# Fitting a minibinder to the loops of a ferredoxin

A protein surface made mostly of loops poses a mixed chemical problem. Its greasy side chains favor being covered, but they lie among backbone groups and acidic residues that give up their water only at a cost. The target here, a bacterial ferredoxin, presented such a surface to a helical minibinder of 91 residues.

Target sequence: MRGGDFEERSVGELRVRIDRTLCVGFGDCITEAPEAFVLDEGGTAVFVKPDAVERERLLRACDCCPVDAITVWNADGTQIVPAACEQVP

Starting binder: SRHMKRVNRMFLKEARKHLSDPKKRKMAAWLAIMVYMEIMKLGISRKYREAFLDIKFPEALEELKKEWKSKKDIEKAREAFKRMKEIVLNN

This is the structural model for those sequences.
């Protein structure tokens, strides 16, 4: 998977992955957290200093992508962003 | 959203059929998904989507002309947008 077309970073207990095949450069994550993300020359979001961003704001930035190009897992492997389907039991 | 993710993949797949440059593929797909999101945000009914796209995709092509110098690639993007229009009409 290391040769896969994604960029991934550990941020504290979180694992954040940008799917480079899905990201088309909306910039919503950059608008929310400019400290964490920038567009590279190909128009794809890449990490800068995601650990410089407060956890809540980082999660909002990752969750704002309209095409869900960014995934976040916690330490136990549970996917936080996009949120797992919430269903009425 | 999962729907927007699925449609974006369809746009990227269409862009790959027509354009060889990965950056140009993403630019074309980006413009198409922006138009589709506008349809969703404005609540444009399926009845009126084609008329809306016949305005918006030519506008998107004009944006590409500001960045792209190759007329051949512009024509390839035009063909890609024709196919992407069908994706929008069917989704």

Each variant was made from the best design so far, called the reference, and compared with it. All structures and binding effects were computed, and none was tested at the bench.

## 1. Arg9 to Val

Swapping Arg9 to Val in the binder's first helix left predicted binding about the same. A long, charged side chain became a small, greasy one, but neither version could be placed reliably on the target. The starting design remained the reference.

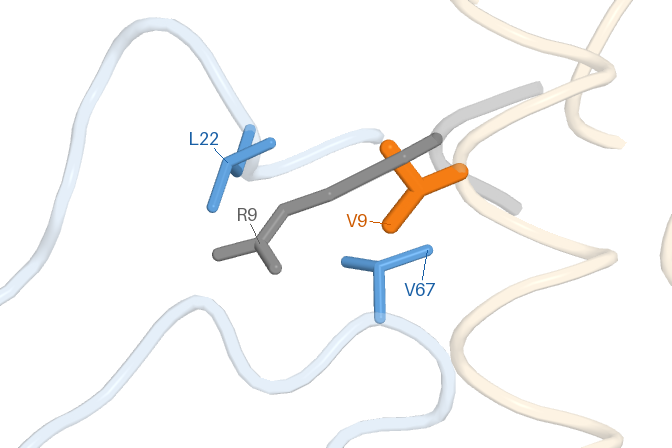
Arg9 to Val near target Leu22 and Val67, with the old side chain overlaid in gray, the new one in orange and target residues in blue. Only one of the repeated predictions is pictured each time, with dashes for its possible hydrogen bonds; the discussion ignores those that don't recur across predictions.

## 2. Lys26 to Leu

Lys26 to Leu, in the second helix, was predicted to be harmful and was dropped. Leucine lacks the hydrogen-bonding amine of lysine, though without a dependable model of either complex, no particular contact could be blamed.

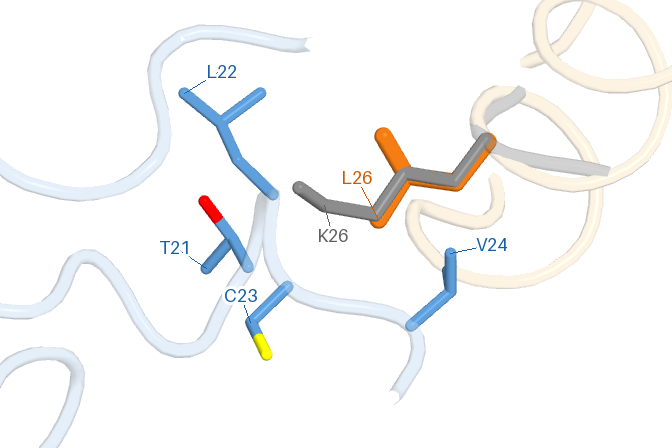
Lys26 to Leu, overlaid near target Thr21, Leu22, Cys23 and Val24.

## 3. Arg9 to Phe

Changing Arg9 to Phe gave a poorer predicted binder. A bulky ring may have suited this position less than compact valine did, but the binder's placement was still too uncertain to show why.

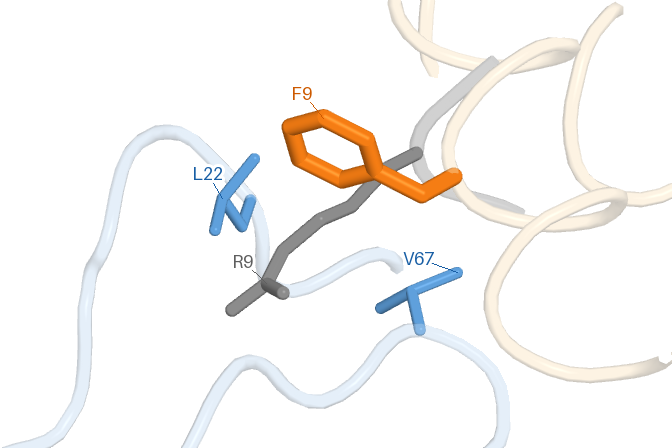
Arg9 to Phe, overlaid near target Leu22 and Val67.

## 4. Arg9 to Ile

The swap of Arg9 to Ile was predicted to be harmless, with no clear benefit. This time the model did place the side chain, resting it against target Val67. That hydrophobic contact was not enough to displace the reference.

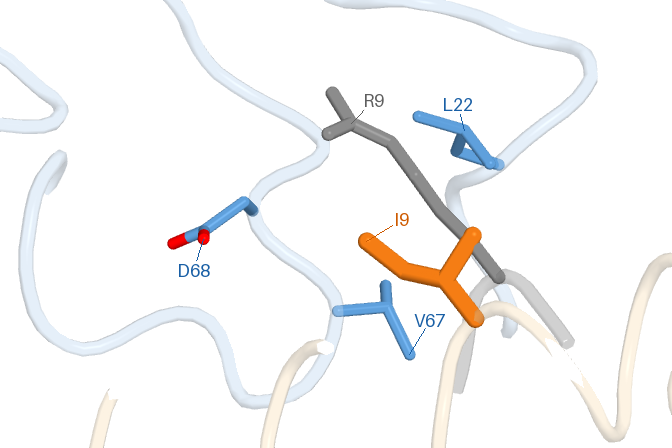
Arg9 to Ile, overlaid near target Leu22, Val67 and Asp68.

## 5. Lys5 to Ile

With Lys5 to Ile in the first helix, predicted binding was weaker, so lysine stayed. The swap removed both reach and positive charge, but neither complex was defined well enough to tie the loss to a contact.

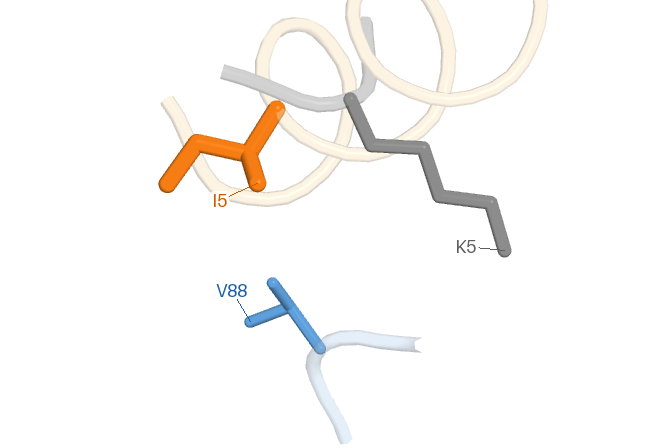
Lys5 to Ile, overlaid near target Val88.

## 6. Lys23 to Tyr

Lys23 to Tyr, in the second helix, made little difference to predicted binding and was not kept. Whether this position held a flexible amine or an aromatic ring, the binder's location on the target remained unresolved.

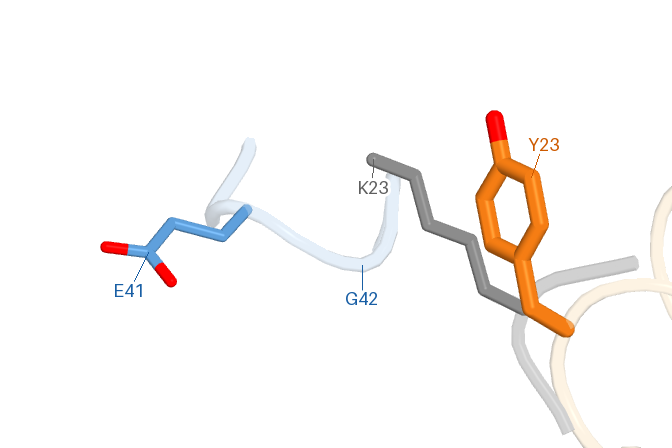
Lys23 to Tyr, shown with target Glu41 and Gly42.

## 7. Ile33 to Ala

Trimming Ile33 to Ala in the second helix was expected to make a weaker binder. Alanine offers much less hydrophobic surface, a plausible cause, although there were no trustworthy contacts to confirm it.

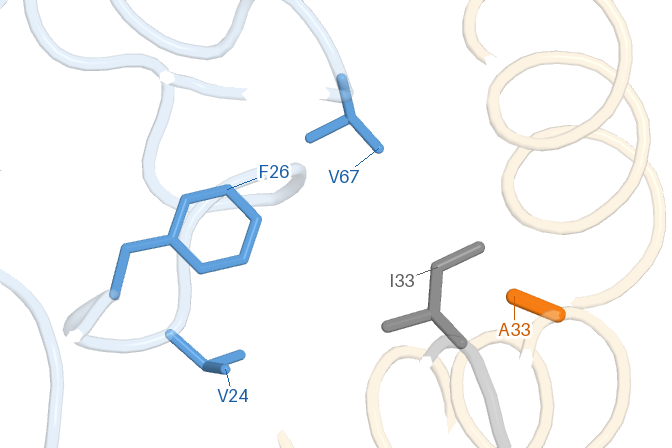
Ile33 to Ala, shown with target Val24, Phe26 and Val67.

## 8. Met37 to Ile

One helical turn farther along, Met37 to Ile was predicted to be harmful. Flexible methionine can adopt shapes that branched isoleucine cannot, but the uncertain models left that explanation open. The starting design was still the reference.

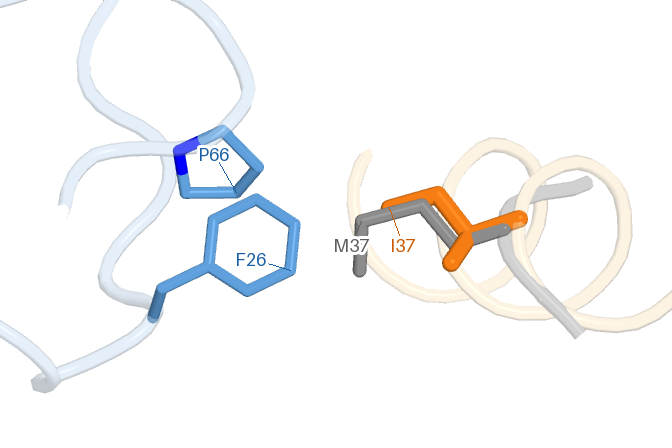
Met37 to Ile, shown with target Phe26 and Pro66.

## 9. Trp30 to Lys

Trp30 to Lys, in the second helix, produced a far better predicted binder, which became the reference. Where the tryptophan version had no settled placement, Lys30 lay against target Val24 and Phe26 and donated a hydrogen bond to the backbone of target Gly25.

Lysine is a hydrocarbon chain with a charged tip, so it can cover greasy side chains while reaching a carbonyl oxygen. That combination probably suited this loop better than a broad, rigid ring.

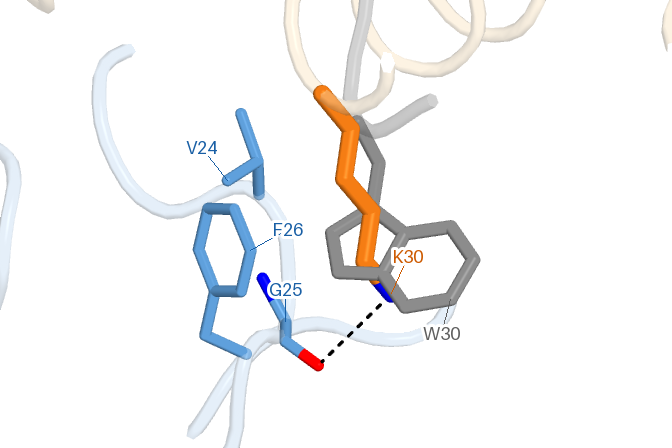
Trp30 to Lys, shown with target Val24, Gly25 and Phe26.

## 10. Lys26 to Arg and Met34 to Phe

Together, Lys26 to Arg and Met34 to Phe in the second helix weakened predicted binding, and both were discarded. Lys26 had touched target Val24 and hydrogen-bonded to the backbone of target Arg20 and Cys23. Arginine kept the Val24 contact but lost those bonds, instead meeting target Thr44 and bonding to the backbone of target Gly42.

Binder position 34 leaned on target Phe26 as either methionine or phenylalanine. Lysine's compact tip may have fitted the loop better than arginine's flat one, but the two swaps were never separated.

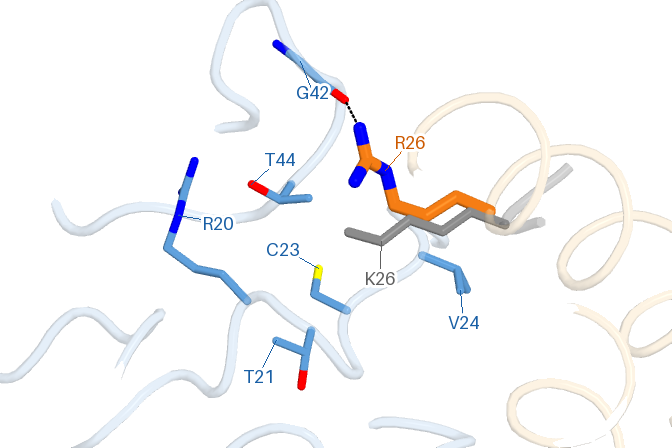
Lys26 to Arg, shown with target Arg20, Cys23, Val24, Gly42 and Thr44.

## 11. Asn8 to Asp

Asn8 to Asp, in the first helix, was predicted to be very harmful. Asn8 had formed a hydrogen bond to the backbone of target Pro66, and with aspartate the binder could no longer be positioned with confidence. The two residues are nearly the same shape, but aspartate normally cannot donate a hydrogen bond to a carbonyl. Its negative charge may also have been unwelcome near the target's acidic residues.

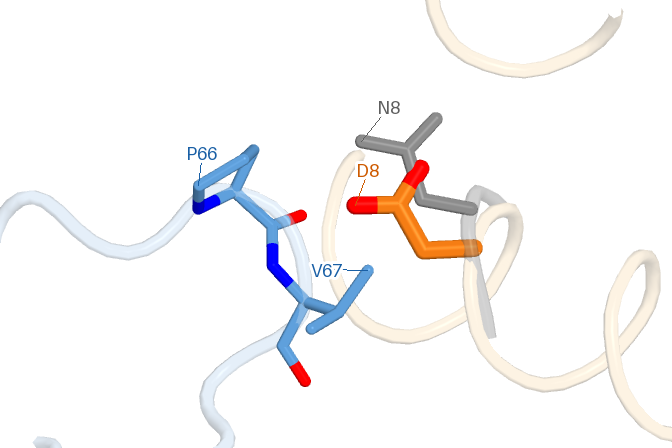
Asn8 to Asp, overlaid near target Pro66 and Val67.

## 12. Arg9 to Leu and Leu12 to Met

Pairing Arg9 to Leu with Leu12 to Met in the first helix gave a far poorer predicted binder. In the reference, Arg9 lay along target Leu22 and Val67 and formed a salt bridge with target Asp68, while Leu12 touched target Leu22, Val24 and Val67. The variant had no reliable binding arrangement.

Losing the salt bridge may have mattered, yet valine and isoleucine had been tolerated at position 9 in the poorly placed starting design. Either arginine counted for more once the binder was seated, or methionine contributed to the loss, or both.

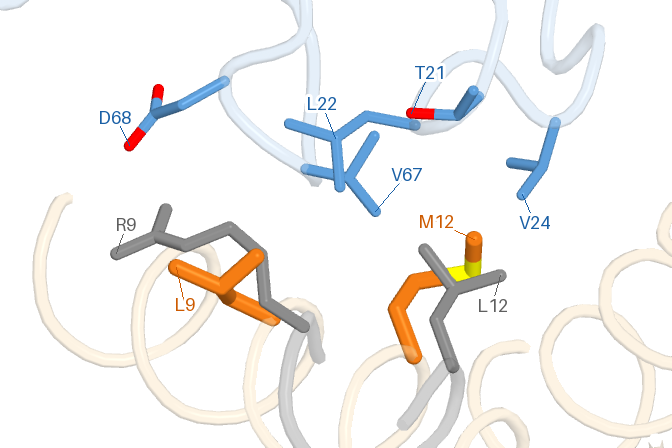
Arg9 to Leu and Leu12 to Met, shown with target Leu22, Val24, Val67 and Asp68.

## 13. Leu12 to Asn and Lys30 to Phe

With Leu12 to Asn and Lys30 to Phe, predicted binding was far weaker, and the reference stood. The well-defined complex disappeared. Asparagine put a polar amide where leucine had covered a greasy patch, and phenylalanine could not reproduce lysine's bond to the backbone of target Gly25. Either swap could have been responsible.

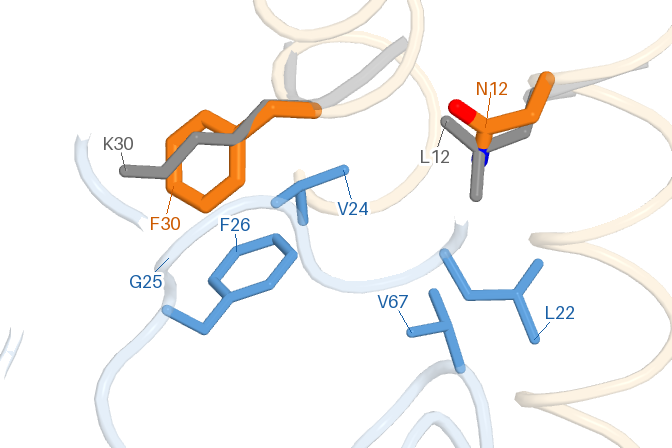
Leu12 to Asn and Lys30 to Phe, overlaid near target Leu22, Val24, Gly25, Phe26 and Val67.

## 14. Arg25 to Tyr and Val35 to Ala

The combination of Arg25 to Tyr and Val35 to Ala was predicted to be helpful, and both entered the reference. Neither of these second-helix positions touched the target consistently before or after, and binder Leu12 lost its contact with target Val67, so the contacts did not explain the gain. Alanine generally favors a helix more than valine does, but neither swap could be credited alone.

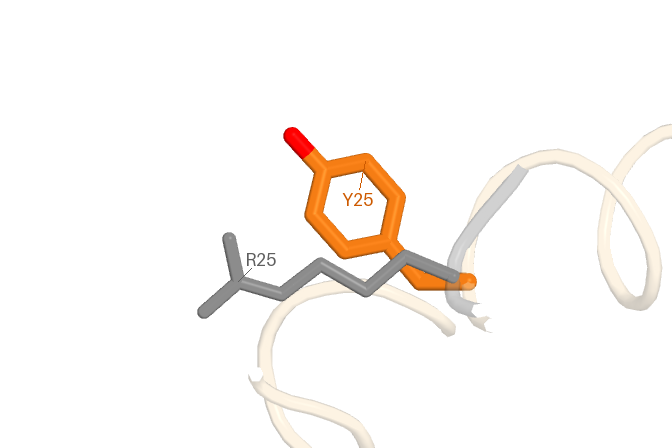
Arg25 to Tyr, with no target residue near enough to be drawn.

## 15. Lys5 to Val

The Lys5 to Val variant was expected to be a much weaker binder and was set aside. Lys5 had hydrogen-bonded to the target backbone at Asp63 and Cys65, rested against target Pro66 and Asp68, and formed a salt bridge with the latter. Valine touched target Leu22 instead, and the binder shifted.

Binder Asn8 traded its bond to the target backbone at Pro66 for one at Leu22 and met target Val67, while the backbone of binder Ser1 bonded to target Asp68. Binder Arg2 and Arg9 lost contact with target Glu86 and Val67, respectively. The new contacts apparently could not replace lysine's polar anchor, a reading consistent with the earlier result for isoleucine.

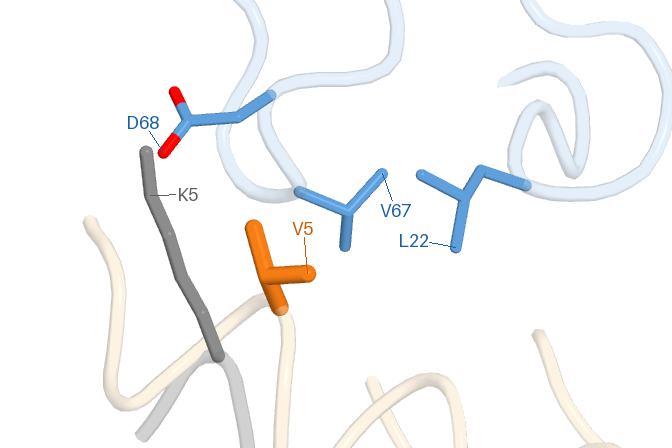
Lys5 to Val, overlaid near target Leu22, Val67 and Asp68.

## 16. Leu12 to Val

Shortening Leu12 to Val made predicted binding stronger, and the swap was kept. Valine preserved leucine's contacts with target Leu22 and Val24. Elsewhere, binder Arg16 came to rest on target Thr21, binder Tyr25 hydrogen-bonded to that residue's backbone, and binder Lys26 gained a bond to target Thr44. The smaller side chain may have let both helices settle against the loop.

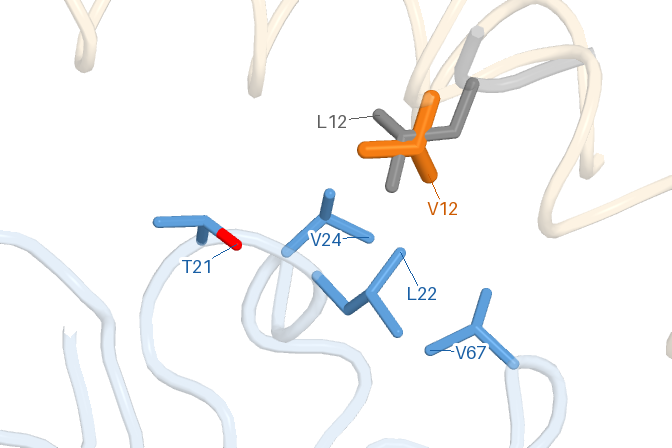
Leu12 to Val, shown with target Thr21, Leu22, Val24 and Val67.

## What this target wants from a binder

The best design came from variant 16 and carried Leu12 to Val, Arg25 to Tyr, Trp30 to Lys and Val35 to Ala. It was a far better predicted binder than the start, with a confidently modeled interface.

Final binder: SRHMKRVNRMFVKEARKHLSDPKKYKMAAKLAIMAYMEIMKLGISRKYREAFLDIKFPEALEELKKEWKSKKDIEKAREAFKRMKEIVLNN

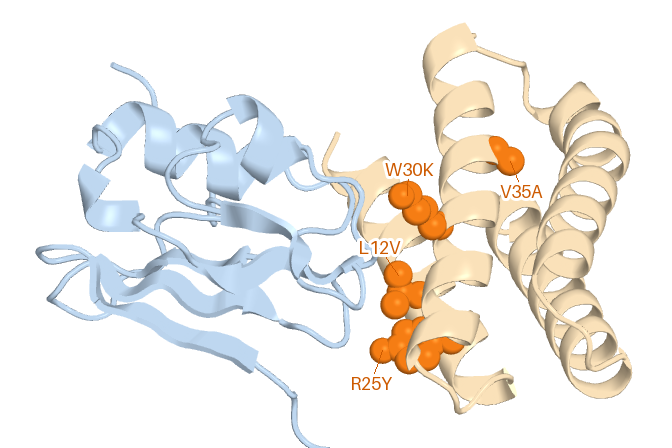
The final complex, with the target in pale blue, the binder in pale orange and side chains that differ from the start as orange spheres.

The predictions favored hydrogen-bond donors that could reach the target's exposed backbone. On the second helix, Lys30 and Lys26 engaged the target loop from Arg20 to Phe26, joined by Tyr25. On the first, Lys5 and Asn8 held the target stretch from Asp63 to Asp68, where Lys5 and Arg9 also paired with the charge of Asp68.

Around these polar contacts, the models favored hydrophobic side chains of suitable size: a compact Val12 against target Leu22 and Val24, and Ile33, Met34 and Met37 around target Phe26. They argued against an aromatic ring at binder position 30, greasy replacements for Lys5 or Lys26, an acid at 8, phenylalanine at 9, alanine at 33 and isoleucine at 37. Even beside this target's hydrophobic patches, the preferred side chain was often one that could both cover a surface and bond to the backbone next to it.